The binder covered a largely beta-sheet surface on a bacterial enzyme of the catechol 2,3-dioxygenase-like lactoylglutathione lyase family. Hydrophobic side chains and histidines lay among acidic residues there, bordered by a proline-containing loop and a short helix. The 80-residue minibinder met this surface with its N-terminal loop and its first and third helices.

Target sequence: MTQPLAAPLTLGAHHVGLAVPDLDTARDFFRDGLGFELVAEKPDYPAAFLSDGTTLITLWQVEDPDTARPFDRRRNVGLHHLALAVADHDALAAVHERVKAYPGTAIEFAPGPMGPGASASHMICAIPGGIRIEFATPFA

Starting binder: SKKRKWGKDMTPEEYEEVIDESRGLLKKFSDKILSRHPGAPPEDVKRIQDLLAQINVEKNEDVLYDLMYELHAVPAKVAQ

The two are predicted to dock like this:
């Protein structure tokens, strides 16, 4: 019988790896669409590593985009979505405008309260390639 | 979007250019964070400098990417 843990064994996400159908398209979205900085590339996979200063996103191109299963939160066990924090409601609105104008995206839930009466707002989009990203403000 | 040759479609020279570019990208990222945070703890500044020096000379790709992961964590902490 093991002792109960006094605290979680982990300290949060070290990075988030995303499998994408087109590396160049996904990299450009994070860099040009969201202002992430490209910090490394692996030419052999291929992969690209991007940071917003806090969160490291690693993008990994699938082996064969033509035969890969598309992103589908309802039919594929895996990622349902990734949530990224934004500073406030003004930042959320800015993300919305940029994503809405960016080619290959879809707004799935426009900026609004996370739930009835919530002080935090969010939005959800599909990025180019189909992965779902949420953007959320802090709770007041 | 801009498509690039990857993997088997690259010459050895093109492959190494991407590796060298990645070393430069991490330096640029680190320099930006430090410039925005002039009060960063001296131990963090030194850690960044030491990791950049190791990255600059490392030839084993697996070790190089491990160092790149380790490097990112330091300016990411400073930016918080």
């Amino acid at each position: 019988m093991t002792q109960p843990l006094a605290a979680p064994l982990t300290l949060g996400a070290h990075h988030v790896g995303l499998a994408v159908p087109d590396l160049d398209t996904a990299r450009d979205f994070f860099r040009d669409g969201l202002g992430f900085e490209l910090v490394a590339e692996k030419p052999d996979y291929p992969a690209a590593f991007l940071s917003d200063g806090t969160t490291l996103i690693t993008l990994w191109q699938v082996e064969d985009p033509d035969t890969a299963r598309p992103f589908d939160r309802r039919r594929n066990v895996g990622l349902h979505h990734l949530a990224l924090a934004v500073a406030d409601h003004d930042a959320l609105a800015a993300v919305h405008e940029r994503v809405k104008a960016y080619p290959g995206t879809a707004i799935e839930f426009a900026p609004g309260p996370m739930g009835p009466g919530a002080s935090a707002s969010h939005m959800i989009c599909a990025i180019p390639g189909g992965i779902r990203i949420e953007f959320a403000t802090p709770f007041a | 979007s801009k498509k690039r040759k990857w993997g088997k479609d690259m010459t050895p020279e093109e492959y190494e250019e991407v590796i060298d570019e990645s070393r430069g990208l991490l330096k640029k990222f680190s320099d930006k964070i430090l410039s925005r945070h002039p009060g960063a703890p001296p131990e963090d500044v030194k850690r960044i400098q030491d990791l950049l020096a190791q990255i600059n000379v490392e030839k084993n790709e697996d070790v190089l990417y491990d160092l790149m992961y380790e490097l990112h964590a330091v300016p990411a902490k400073v930016a918080q």

Every structure and every change in binding described here was predicted computationally, and none was confirmed by measurement. Each mutant was compared with the parent sequence, meaning the best design up to that point.

## I19V/K32R

In the binder's first helix, Ile19 packed on target Pro43, while Lys32 lay against target Glu37 and formed a salt bridge with it. The predicted outcome of I19V/K32R was no real change in binding, and the parent sequence stayed. Val19 and Arg32 made the same contacts as their predecessors, as one might expect of conservative substitutions. Elsewhere some contacts formed and others lapsed, including the salt bridge from binder Lys3 to target Asp22.

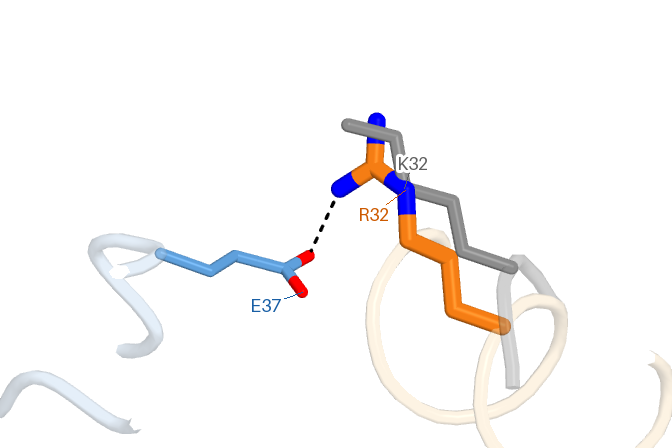
K32R beside target Glu37, with the old side chain gray, the new one orange and target residues blue. Dashes in these pictures mark polar contacts in a single prediction; some don't hold up in repeat predictions, and the text doesn't count them.

## S22H/Y69L

Binder Ser22, in the first helix, packed on target Ala40 and hydrogen-bonded to the backbone of Glu41. Binder Tyr69, in the third, rested on target His14, His15, Phe49 and Leu56. After S22H/Y69L the modelled interface was far less stable, and the pair was dropped. The binder could not be placed reliably. Histidine may have crowded the strand, or leucine covered too little of the tyrosine's site; the mutant did not separate these possibilities.

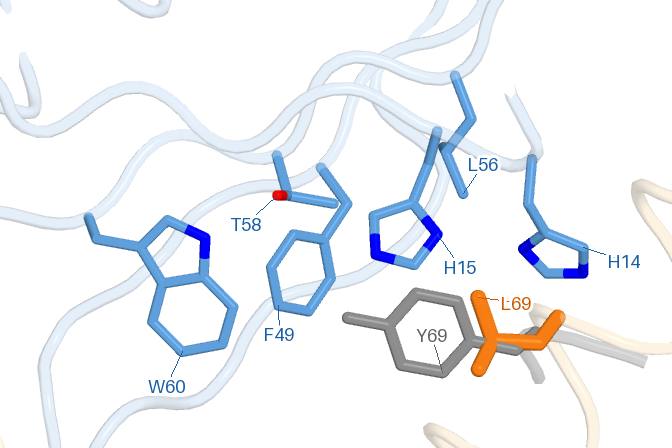
Y69L with target His14, His15, Phe49 and Leu56.

## K2M/Y15Q

Binder Lys2, in the N-terminal loop, only grazed target Asp24, and binder Tyr15, in the first helix, packed on target Pro43 and Asp44. With K2M/Y15Q in place, the binder was predicted to bind about as well, so the parent sequence stood. Met2 found no consistent partner and Gln15 retained only Pro43, suggesting that the aromatic ring was dispensable here.

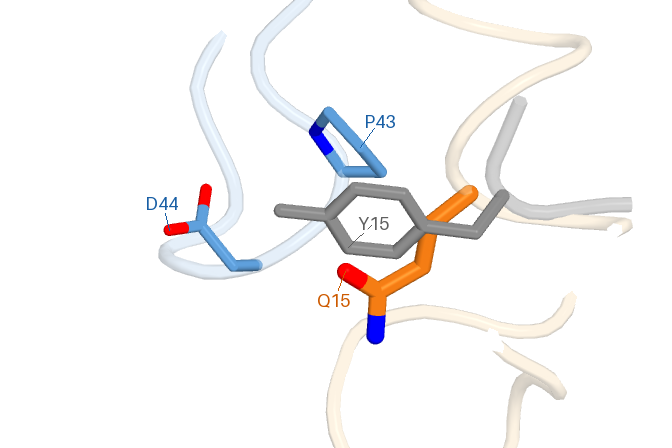
Y15Q next to target Pro43 and Asp44.

## W6R/I19L

Trp6, in the binder's loop, lay on target Leu23, Asp24, Pro43 and Pro46 and hydrogen-bonded to Asp24. Binder Ile19 also touched Pro43. W6R/I19L gave a predicted loss of binding and was set aside. Arg6 kept Pro46 but hydrogen-bonded to the backbone of target Tyr45 and Glu63, while Leu19 scarcely reached Pro43. Binder Lys3 lost its salt bridge, and binder Arg4 its backbone hydrogen bond to Asp24. The indole may have anchored the whole loop, though either substitution could have contributed.

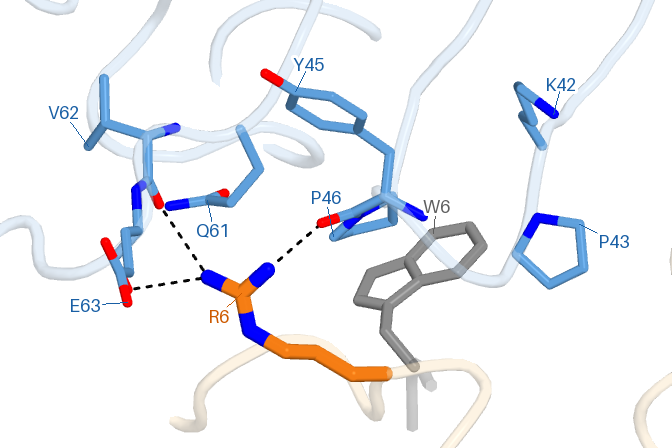
W6R near target Pro43, Tyr45, Pro46 and Glu63.

## S22E/A79Q

Binder Ser22 sat against target Ala40 and the Glu41 backbone, whereas Ala79, at the end of the binder's third helix, just brushed target Gly53. The interface after S22E/A79Q was predicted to be much less stable, and neither substitution was kept. No dependable binding geometry emerged. I suspect position 22, since both mutants that enlarged it fared badly, but each carried another substitution.

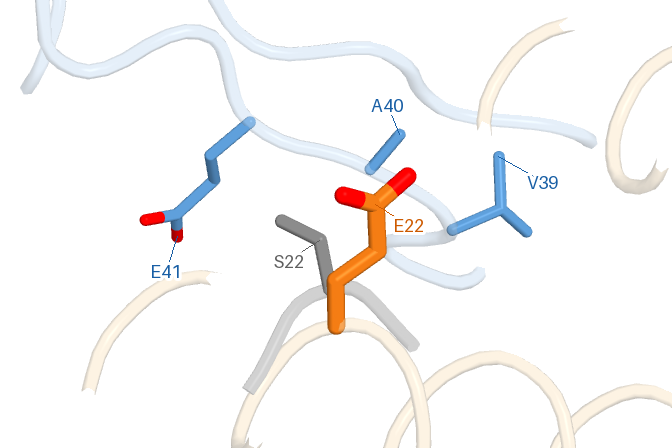
S22E against target Val39, Ala40 and Glu41.

## M68E

Met68, in the binder's third helix, made only marginal contact with target Ala40. With M68E, the binder was expected to bind far worse, and the methionine stayed. The model settled on no trustworthy arrangement. A carboxylate beside this nonpolar part of the sheet would probably shed water without adequate compensation, so even a lightly touching position could restrict the chemistry allowed.

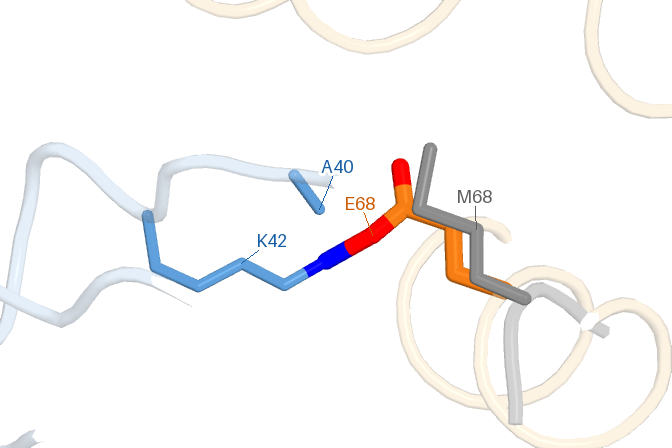
M68E near target Ala40 and Lys42.

## Y15K

Binder Tyr15 packed on Pro43 and Asp44 of the target loop. The computed outcome of Y15K was a gain in binding, and this mutant became the parent sequence. Lys15 preserved both packing contacts and added a salt bridge to Asp44. Its methylenes apparently stood in for the ring, while its amine supplied a charge that tyrosine and glutamine lacked.

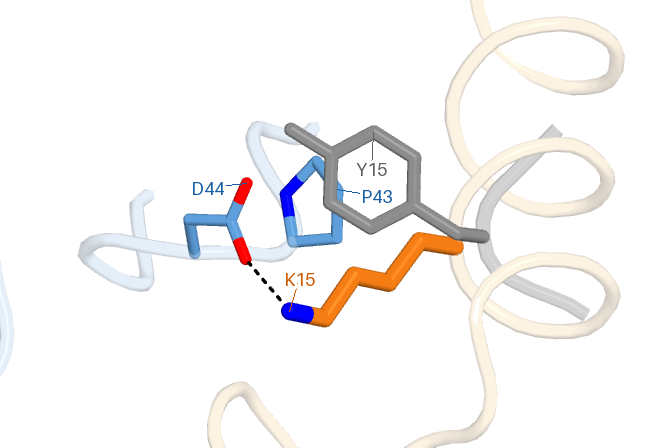
Y15K beside target Pro43 and Asp44.

## Y69Q

Binder Tyr69 spanned target His14, His15, Phe49 and Leu56. After Y69Q the predicted interface was far less stable, so the tyrosine was retained. Gln69 hydrogen-bonded to His15 but lost the packing. With no accompanying substitution, the loss belonged to this position, where a hydrogen bond seemingly could not replace a broad aromatic surface.

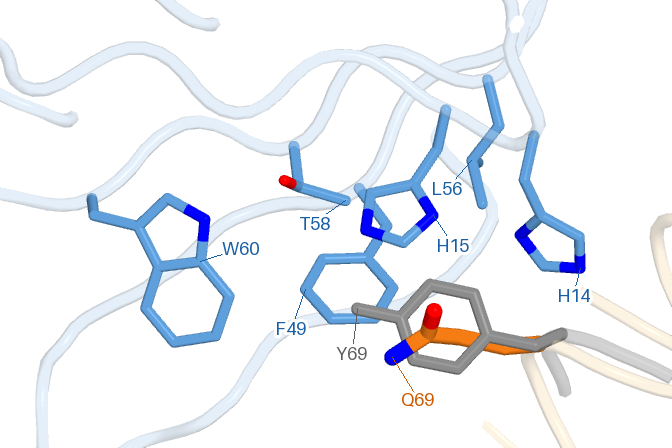
Y69Q among target His14, His15, Phe49 and Leu56.

## M68I

In the current parent sequence, binder Met68 packed on target Phe49. Carrying M68I, the binder was predicted to bind much as before, and the substitution was not adopted. Ile68 touched both Ala40 and Phe49 of the target. Set beside the glutamate result, this suggested that nonpolar character mattered more than exact shape.

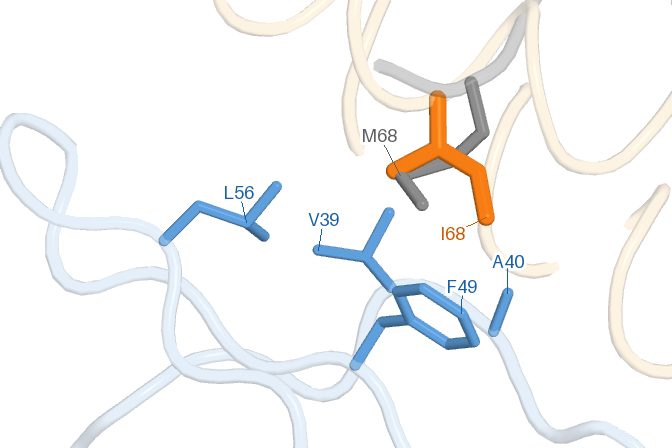
M68I with target Val39, Ala40, Phe49 and Leu56.

## K3Y/Y69E

Lys3, in the binder's loop, formed a salt bridge with target Asp22, and binder Tyr69 covered the target's His14, His15, Phe49 and Leu56. K3Y/Y69E produced a large predicted loss of binding and was discarded. The binder's placement became uncertain. Given the glutamine result, putting a charge in place of the ring at 69 could have sufficed, leaving the effect of K3Y unknown.

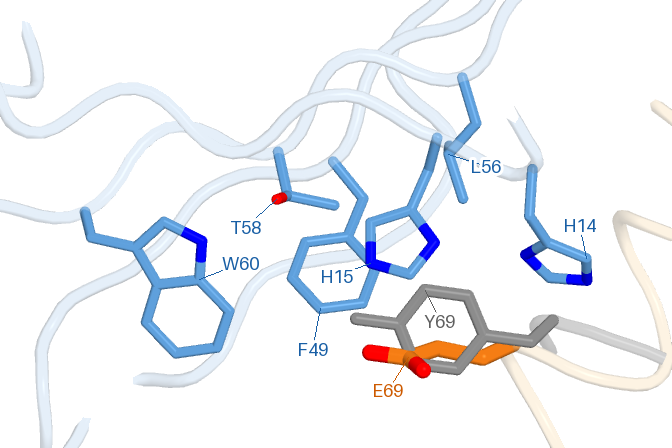
Y69E facing target His14, His15, Phe49 and Leu56.

## L26K

Leu26, in the binder's first helix, packed on target Val39. The modelled interface after L26K was less stable, and leucine remained. Lys26 still touched Val39, and binder Ala76 picked up a contact with target Thr54, so lost contacts did not account for the result. More likely, the amine sat poorly in a nonpolar setting without a partner.

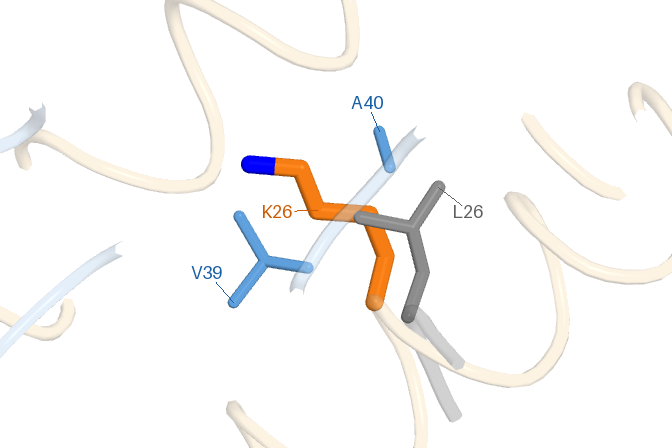
L26K over target Val39 and Ala40.

## W6Y/L25D

Binder Trp6 now packed on target Leu23, Glu41, Pro43 and Pro46, still hydrogen-bonding to Asp24. Leu25, in the binder's first helix, lay on target Leu38 and Val39. With W6Y/L25D, predicted binding was far worse, and the pair was rejected. No convincing complex was obtained. Tyrosine may have underfilled the tryptophan's site, and a short, charged aspartate would cover the strand poorly, but the blame could not be divided.

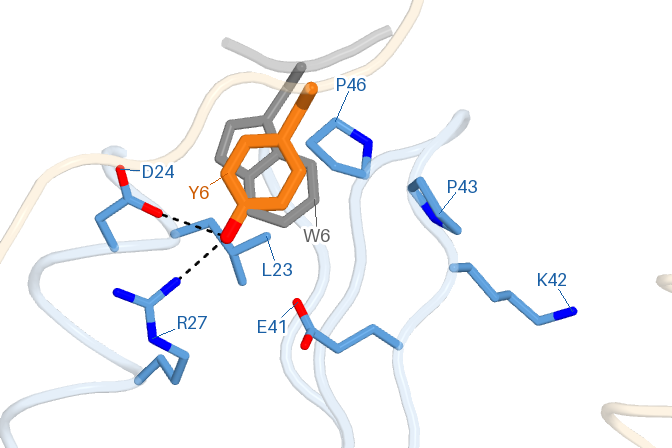
W6Y amid target Leu23, Asp24, Glu41, Pro43 and Pro46.

## F29H

Phe29, in the binder's first helix, rested on target Glu37, Val39 and Ser51. F29H brought no real change in predicted binding, and the parent sequence was kept. His29 packed on Glu37 and Val39 and hydrogen-bonded to Glu37, perhaps offsetting the lost Ser51 contact. This partly polar site seemed to accept either ring.

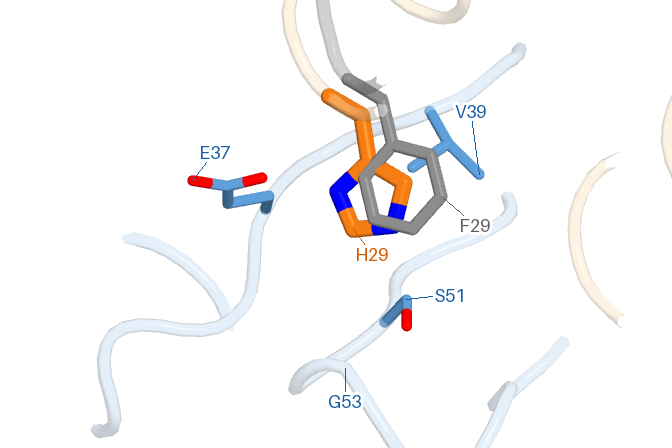
F29H with target Glu37, Val39, Ser51 and Gly53.

## L25R/S30A

Binder Leu25 packed on target Leu38 and Val39, while Ser30, in the same helix, had no persistent target contact. After L25R/S30A the computed interface was more stable, and both substitutions entered the parent sequence. Arg25 kept the packing, presumably through its long aliphatic stem, despite approaching the like charge of target Arg31. Ala30 remained out of contact but may have favored the helix. A salt bridge formed between binder Asp62 and target Lys42 as the one from binder Lys3 disappeared. Neither substitution could be credited alone.

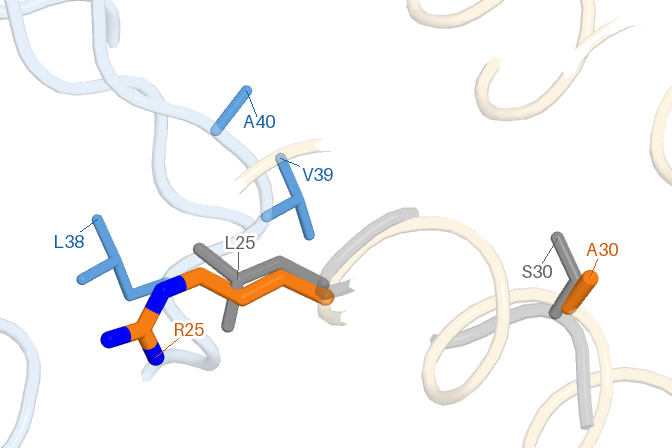
L25R/S30A with target Leu38, Val39 and Ala40.

## K15F

Binder Lys15 packed on target Pro43 and Asp44 and paired with the Asp44 carboxylate. With K15F, the binder was expected to bind worse, so lysine stayed. Phe15 preserved the packing but could not form the salt bridge. This nearly reversed Y15K and strengthened the inference that charge explained lysine's advantage.

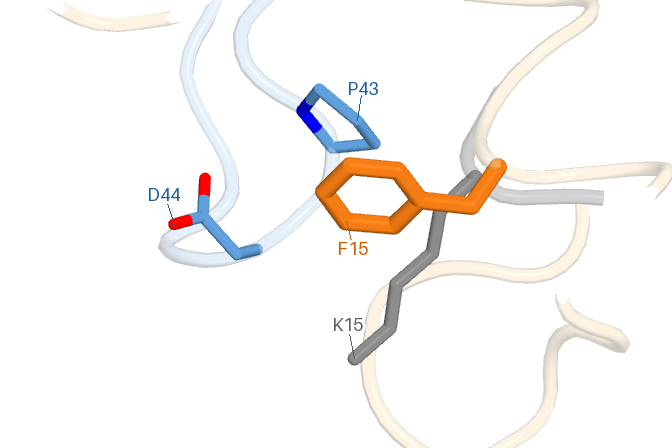
K15F alongside target Pro43 and Asp44.

## E61L/Y65F

In the binder's third helix, Glu61 formed a salt bridge with target Lys42 while lying near the like-charged Asp44. Binder Tyr65 hydrogen-bonded to the target's Glu41 backbone and packed on Lys42 and Phe49. The predicted outcome of E61L/Y65F was a loss of binding, and the pair was not carried forward. Leu61 made no lasting contact, and Phe65 packed more widely but lacked the hydrogen-bonding hydroxyl. Binder Asp62 also lost its bridge to Lys42. Together these polar losses probably outweighed the extra packing and a new hydrogen bond from binder Ser1 to target Asp28.

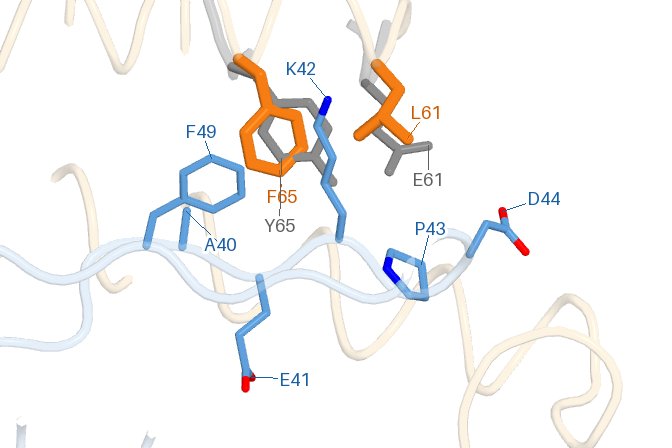
Y65F and E61L around target Ala40, Glu41, Lys42, Asp44 and Phe49.

## P75L

Pro75, in the binder's third helix, made only glancing contact with target Gly53. The interface after P75L was predicted to be more stable, and the mutant became the parent sequence. Leu75 hardly touched Gly53 either. Binder Lys3 regained target Asp22, but other contacts lapsed, so the contacts offered no clear explanation. Removing a proline may have steadied the helix by restoring a backbone hydrogen bond.

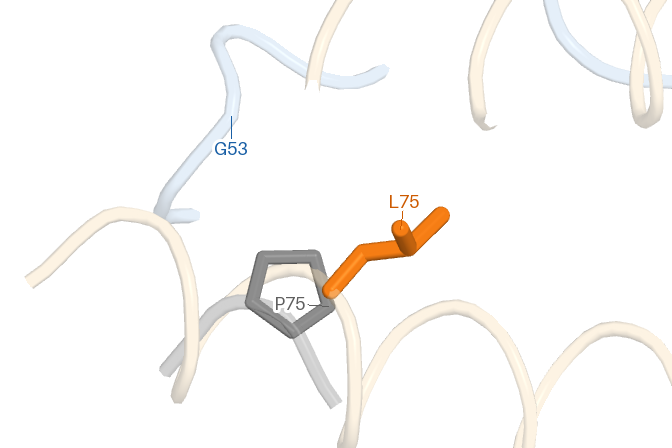
P75L near target Gly53.

## The resulting design

The best design carried Y15K/L25R/S30A/P75L. It was predicted to bind far better than the starting binder, with a confidently modelled interface.

Final binder: SKKRKWGKDMTPEEKEEVIDESRGRLKKFADKILSRHPGAPPEDVKRIQDLLAQINVEKNEDVLYDLMYELHAVLAKVAQ

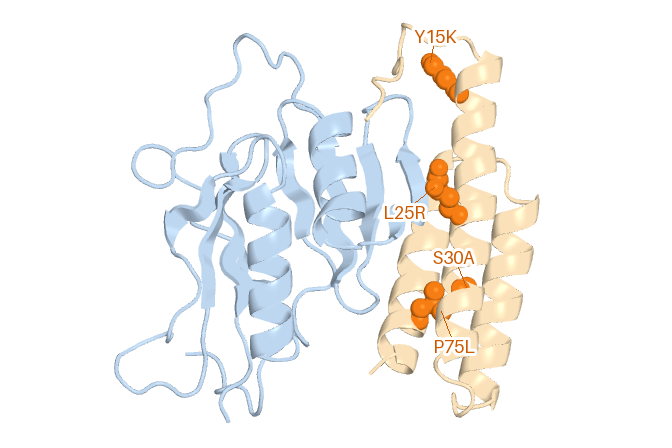
The whole final complex, with the target pale blue, the binder pale orange and side chains that differ from the start as orange spheres.

## What the predictions favored

The predictions favored a large aromatic side chain at binder position 69, where tyrosine covered target His14, His15 and Leu56, and a nonpolar one at 68, against target Phe49. Along the target strand from Glu37 to Glu41, they favored leucine over lysine at binder position 26, accepted phenylalanine or histidine at 29, and accommodated a long side chain, leucine or arginine, at 25. At the target loop, the clearest gain came from binder Lys15 pairing with Asp44.

Binder Trp6 on the target's prolines, and the small Ser22 and hydroxyl-bearing Tyr65 bonding to the target's Glu41 backbone, also looked worth keeping, although they were only ever changed alongside other residues. Replacing binder Pro75 with leucine helped, possibly through the helix itself.

The predictions argued against glutamate at binder position 68, lysine at 26, and losing the ring at 69 or the positive charge at 15. More tentatively, they discouraged bulk at 22, aspartate at 25 and replacing the tryptophan at 6. Charge appeared most useful where it met an opposite charge and left the packing intact.